Biochemist: The target is a cell surface protein from Paenibacillus terrae, or possibly one domain of it, and the starting design is a 93-residue minibinder.

Target: MVTIAALTILSLHSSLLFPLQASAATTSLLSWDLVDSTKHLEWGGNTAYQTSFNNGVNTWENYKFGIIRPDYASTIEDVTLSDYYATNNTAALTYPSGRITFNRYQMDQYSSAEKQNVATHELGHALGLDHNTRNDLMYAYVTSITKLSANDKASYDLAYKRY

Starting design: QEEEEEEEEEEETRKPLDKLTKRQKRELTKRVQAEFPKIVARVMKKVEEEGLDPEEEEKEFYKEIYRVEKEIAEEILEAAAASGSGGPSDDDQ

In silico complex, binder last:
Amino acid sequence: MVTIAALTILSLHSSLLFPLQASAATTSLLSWDLVDSTKHLEWGGNTAYQTSFNNGVNTWENYKFGIIRPDYASTIEDVTLSDYYATNNTAALTYPSGRITFNRYQMDQYSSAEKQNVATHELGHALGLDHNTRNDLMYAYVTSITKLSANDKASYDLAYKRY
Amino acid sequence: QEEEEEEEEEEETRKPLDKLTKRQKRELTKRVQAEFPKIVARVMKKVEEEGLDPEEEEKEFYKEIYRVEKEIAEEILEAAAASGSGGPSDDDQ
Repeated sequence: MVTIAALTILSLHSSLLFPLQASAATTSLLSWDLVDSTKHLEWGGNTAYQTSFNNGVNTWENYKFGIIRPDYASTIEDVTLSDYYATNNTAALTYPSGRITFNRYQMDQYSSAEKQNVATHELGHALGLDHNTRNDLMYAYVTSITKLSANDKASYDLAYKRY
Repeated sequence: QEEEEEEEEEEETRKPLDKLTKRQKRELTKRVQAEFPKIVARVMKKVEEEGLDPEEEEKEFYKEIYRVEKEIAEEILEAAAASGSGGPSDDDQ
């Protein structure tokens, strides 16, 4: 369950003062990412939400091709998929050590769009993106957004330069 | 304040991770996953006792994950040093 925060007020106020084109994209990065030295994010492991994860991969890959791919046999993947179960509000987590784990309690309650939103969001963390504003895939709460915003793209452009 | 604390914890976690081979990183990930039920239990107790909202809950999860990852990475590095330089093979690629 996601609670809407006061961030909505700030976003609306900014829109009223300036033309949309005057508003620069807002970027937000983690200090880390899981991208390897060959500039790939290779994934492995197992999740009940593989379809949503695959759709999330396609979402990022449609913007920058050739980065996110499945692990090949006998190599060590950059990020391992798994699931867990806890009756709490967190839908998923991405570890700096190379894991994305989905909370079955939350995920099983979500629509297909919301599952894809969570999976795409966690891939964003693995790419080095941090939380951003309410209209972004990288918003802190689960939404039905499945497409990259201008902010998501701008953040990814900066993260890509660091790899 | 919270950004500064979170960034500091991420940097500390990354320092031990930077020293690990790929095989050691796989061991780290496996051991952190084994500890994850305990992490969940500790975070949920704190959420209940302090009334944390969903965003505070998530930050607490990452704080605990970073701490556990650092601790285990240090154990892996210490164990490797104690066993000498009979280091891992090149098969950790």

How do they fit together?

Structural biologist: All the structures and outcomes here are computed, so any change in binding is a prediction rather than a measurement. The binder mainly uses helices 2 and 3, which cover the target's strand from L93 to Y95, the following P96 and S97, and the nearby R99. Helix 3 also reaches the target loop from N88 to T90. Each mutant is compared with the incumbent, the best design so far.

Biochemist: What does Y62T do, in the binder's helix 3?

Structural biologist: It scores far below the starting design. Y62 lies against target L93 and hydrogen-bonds to the backbone of T94. Threonine keeps a hydroxyl but is probably too short for either job, and the mutant cannot be placed reliably.

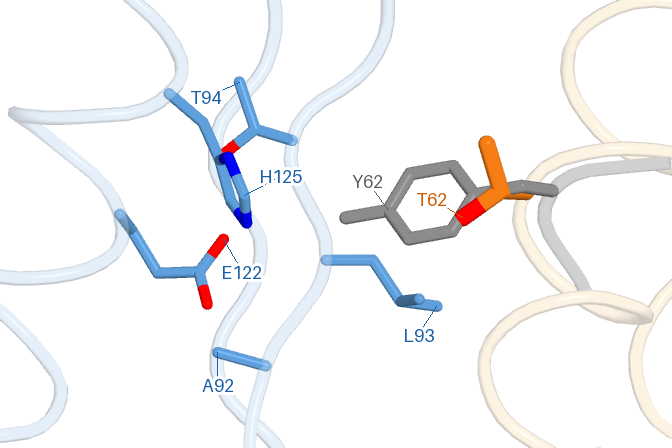
Y62T overlaid on the earlier pose near target L93 and T94, with the old side chain gray, the new one orange and target residues blue. Each close-up shows one of several predicted models, with close polar atoms joined by dashes; some don't hold up in repeat predictions, and the text doesn't count them.

Biochemist: And I65W, a turn along that helix?

Structural biologist: Predicted binding is greatly reduced. Isoleucine rests against target Y95, whereas with tryptophan the binder's position is uncertain. The large indole may not fit there.

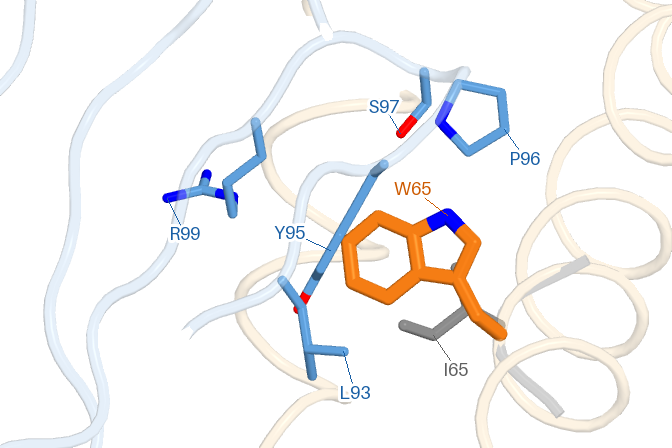
I65W overlaid on the earlier pose, beside target L93, Y95 and P96.

Biochemist: What about Y62F?

Structural biologist: That is predicted to bind much worse, with no dependable pose. Phenylalanine keeps the ring and lacks only the hydroxyl, which suggests that the hydrogen bond to the target's T94 backbone matters.

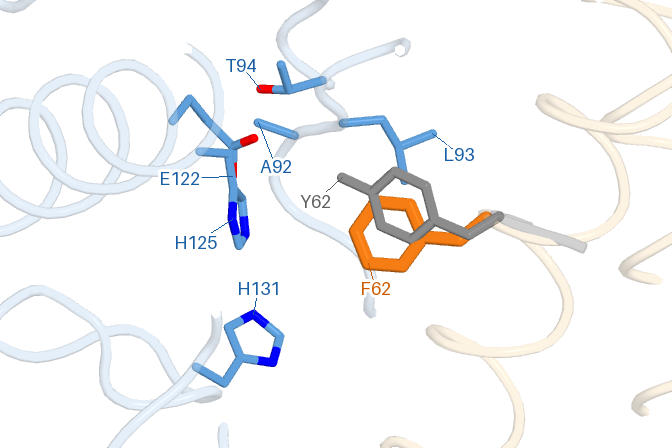
Y62F overlaid on the earlier pose, near target L93, T94 and E122.

Biochemist: How does E57K fare, earlier in helix 3?

Structural biologist: It is expected to reduce affinity sharply. The glutamate hydrogen-bonds to target N88, N89 and T90, including the backbone of the latter two. Lysine cannot accept hydrogen bonds as a carboxylate does, which may be why no convincing complex emerges.

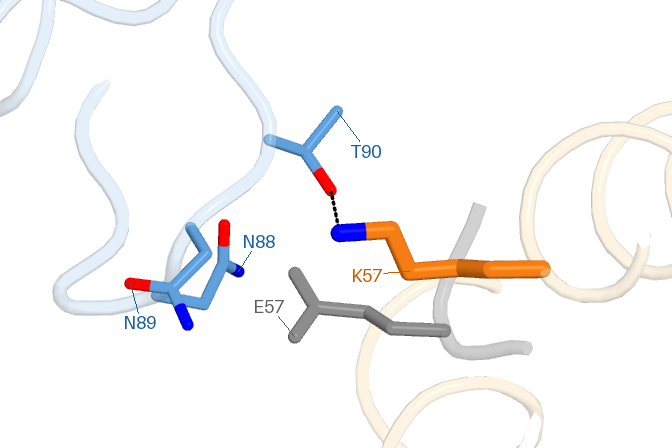
E57K beside target N88, N89 and T90.

Biochemist: What happens with E69F, further down that helix?

Structural biologist: The modelled interface deteriorates badly. E69 sits against target P96 and S97, hydrogen-bonding to both the side chain and backbone of the serine. A phenyl ring can make neither bond, a likely reason the pose becomes uncertain.

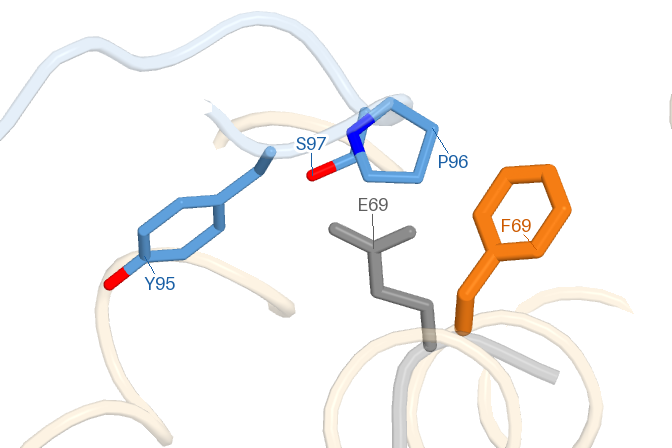
E69F beside target Y95, P96 and S97.

Biochemist: And I65T?

Structural biologist: It scores far below the incumbent and has no reliable placement. Threonine is branched like isoleucine, but smaller and polar, so it presumably offers target Y95 too little hydrophobic surface.

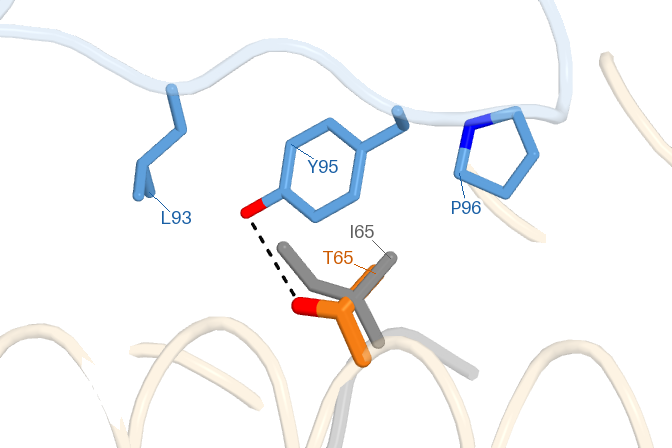
I65T near target L93, Y95 and P96.

Biochemist: Over in helix 2, what does Q33M do?

Structural biologist: Predicted binding falls steeply. Glutamine hydrogen-bonds to target Y95 and R99 and also leans on R99. Methionine keeps only that last contact, so the loss of polar bonding is a plausible cause.

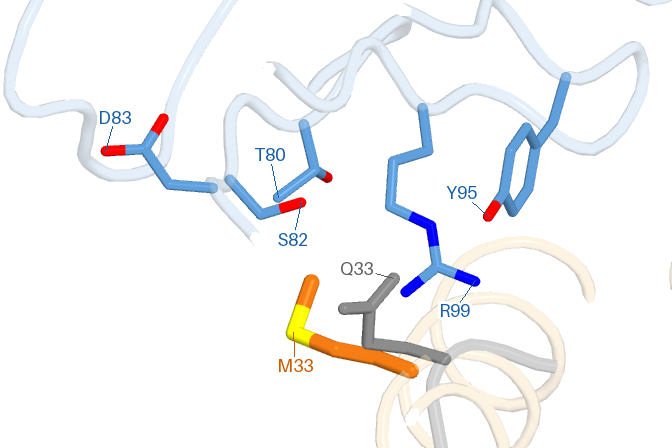
Q33M near target S82, Y95 and R99.

Biochemist: How about E57L?

Structural biologist: This mutant is predicted to bind far worse, and its pose is unresolved. Leucine has no polar group for the target's N88 to T90 loop. Since a neutral replacement fails as lysine does, I infer that the problem is losing the carboxylate's hydrogen bonds.

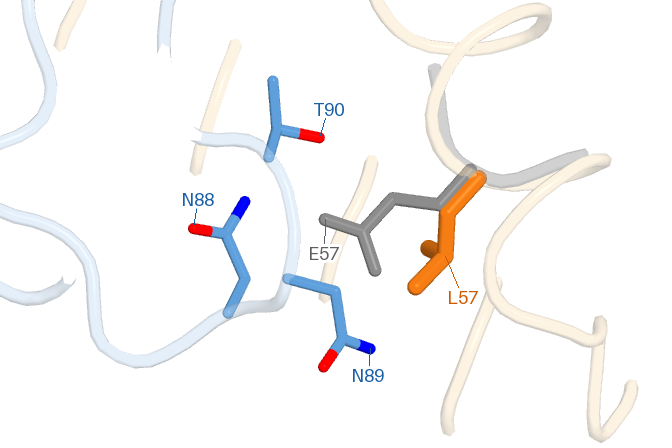
E57L overlaid on the earlier pose, beside target N88, N89 and T90.

Biochemist: What comes of Q33H?

Structural biologist: Predicted binding is improved, and this becomes the incumbent. Histidine gives up the hydrogen bond to target R99 but keeps the one to Y95, and its ring nestles against Y95, R99 and T101. That pairing of a polar group with a flat surface may explain the gain. Elsewhere, binder K22 forms a salt bridge with target D36, and binder T29 moves its hydrogen bond from the backbone of target S97 to the side chain.

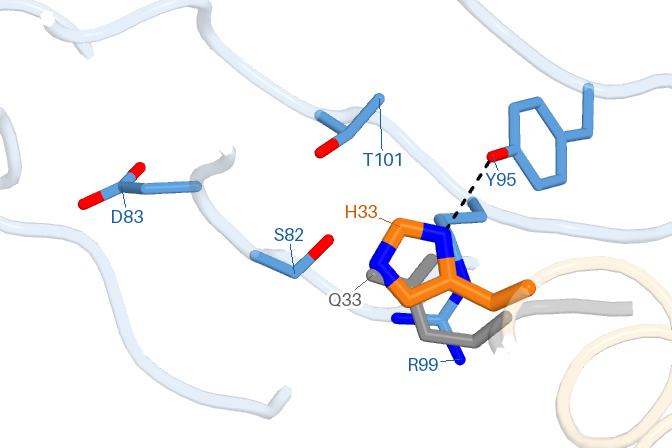
Q33H among target Y95, R99 and T101.

Biochemist: From that design, what does H33K do?

Structural biologist: It scores far below the incumbent. Lysine only grazes target R99, losing the contacts with Y95 and T101, and the K22 salt bridge to target D36 goes too. A flexible, positive side chain seems ill suited to a spot beside an arginine.

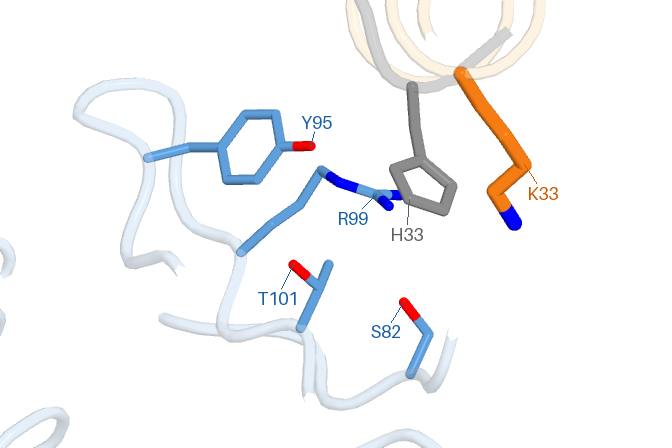
H33K near target Y95, R99 and T101.

Biochemist: And Y62L, with H33 in place?

Structural biologist: The modelled interface deteriorates greatly. Leucine makes no lasting contact with the target, where tyrosine held L93 and T94, and the binder shifts. Taken with threonine and phenylalanine, this suggests the position needs both the ring's reach and the hydroxyl at its tip.

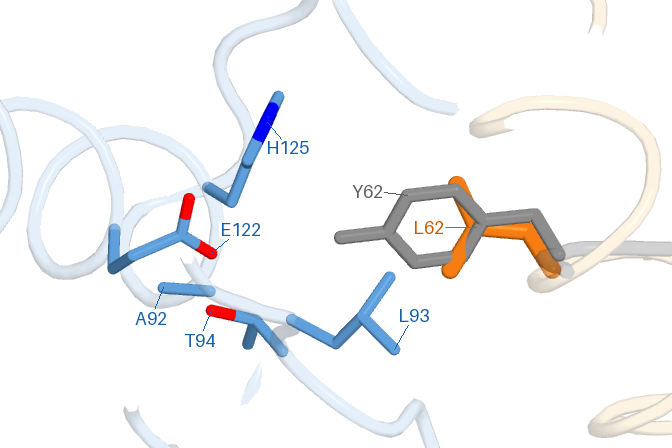
Y62L near target A92, L93 and T94.

Biochemist: What about H33R?

Structural biologist: A large reduction in affinity is expected. Histidine's contacts give way to a positive charge close to target R99, where repulsion is likely. Binder K22 also loses its salt bridge, and T29 its hydrogen bond to target S97.

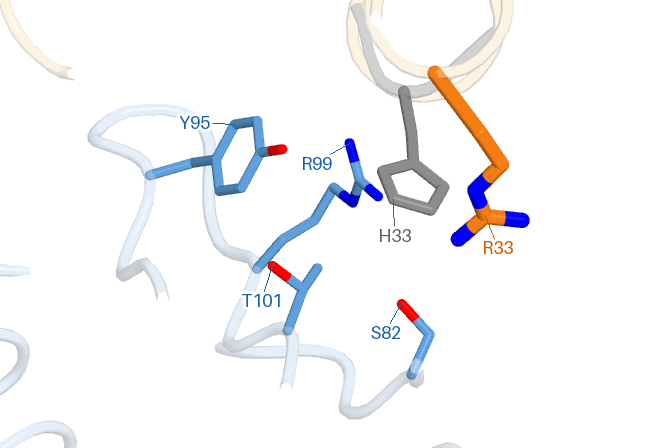
H33R near target Y95, R99 and T101.

Biochemist: How does I65A do?

Structural biologist: It is predicted to bind much worse, with no trustworthy pose. In the incumbent, I65 touches both L93 and Y95 of the target, and alanine probably leaves a gap. Larger, smaller and more polar replacements all fare poorly, pointing to a closely fitted hydrophobic site.

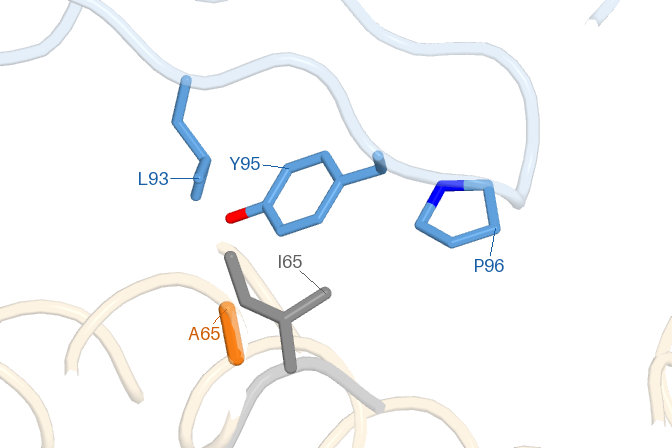
I65A near target L93, Y95 and P96.

Biochemist: And T29D, in helix 2?

Structural biologist: Predicted binding is essentially unchanged, so the incumbent stays. Threonine hydrogen-bonds to target S97 and R99. Aspartate instead rests against both and forms a salt bridge with R99, while binder K25 gains contact with S97. The new interactions seem roughly to offset the old.

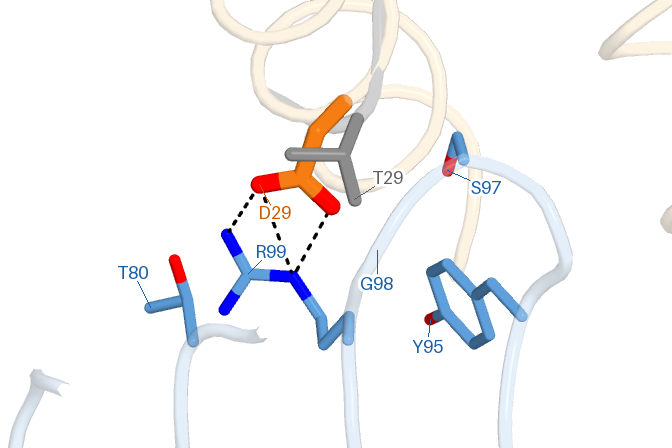
T29D beside target S97, G98 and R99.

Biochemist: What does F36L do, further along helix 2?

Structural biologist: It scores above the incumbent and takes its place, keeping H33. Phenylalanine touches target Y84, L93 and Y95, while leucine retains only Y84. Binder V40 now meets target A86 and T29 lies against R99, although E57 loses some contact with N88. The smaller side chain may let the helix settle differently, but the contacts alone do not clearly explain the gain.

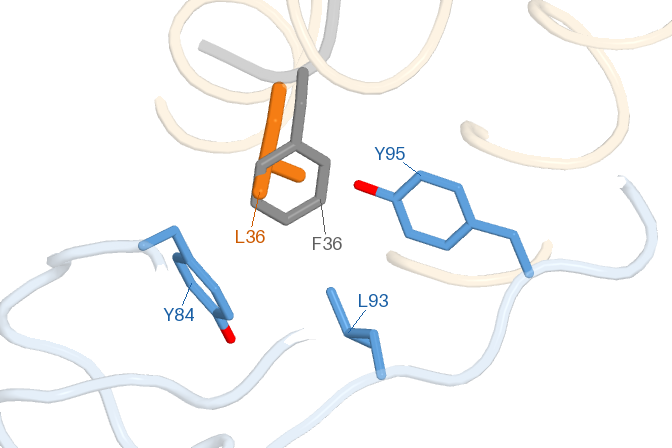
F36L near target Y84, L93 and Y95.

Biochemist: On that background, what about H33F?

Structural biologist: Predicted binding is reduced. Phenylalanine contacts target S82 and R99 but loses T101 and Y95, including the hydrogen bond. Binder T29 also loses its hydrogen bond to R99. A ring alone apparently cannot replace one that also bonds to Y95.

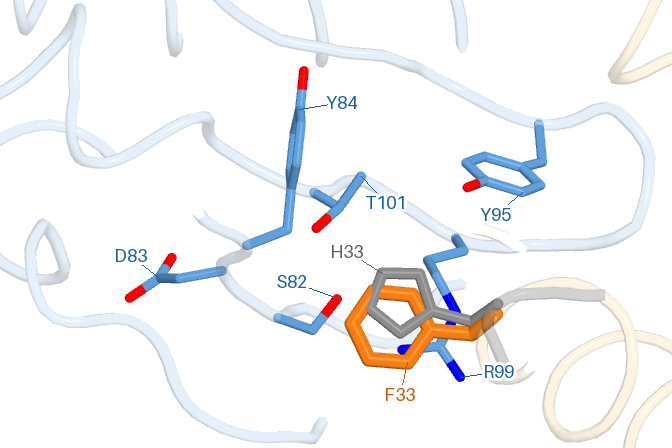
H33F near target S82, Y95 and R99.

Biochemist: Which design is best overall?

Structural biologist: Q33H/F36L, which scores far above the start and has a confidently predicted interface.

Final design: QEEEEEEEEEEETRKPLDKLTKRQKRELTKRVHAELPKIVARVMKKVEEEGLDPEEEEKEFYKEIYRVEKEIAEEILEAAAASGSGGPSDDDQ

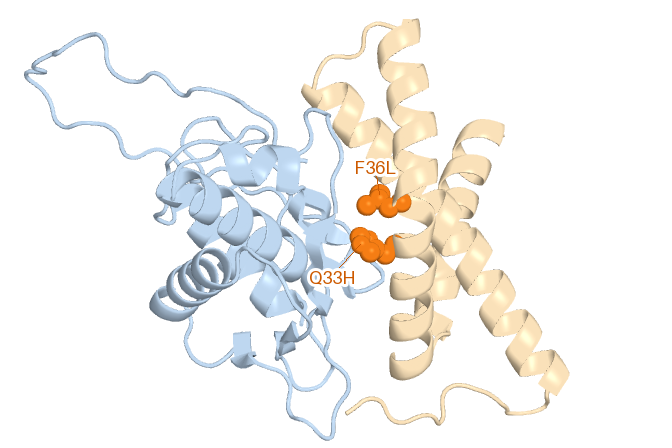
The final complex, with the target pale blue, the binder pale orange and the side chains that differ from the start as orange spheres.

Biochemist: So what does this target want from a binder?

Structural biologist: On helix 3, the predictions favor hydrogen bonds to the target's backbone on either side of a snug hydrophobic contact. That means glutamate at 57 for the N88 to T90 loop, tyrosine at 62 for L93 and T94, isoleucine at 65 against L93 and Y95, and glutamate at 69 for S97.

On helix 2, they favor histidine at 33, a compact polar ring that bonds to target Y95 and fits against R99 and T101. Leucine is preferred to phenylalanine at 36, beside target Y84, and either threonine or aspartate serves at 29, next to target S97 and R99.

They argue against a positive or nonpolar side chain at 33, removing the carboxylate at 57 or 69, dropping the ring or hydroxyl at 62, and making 65 much bulkier, smaller or polar.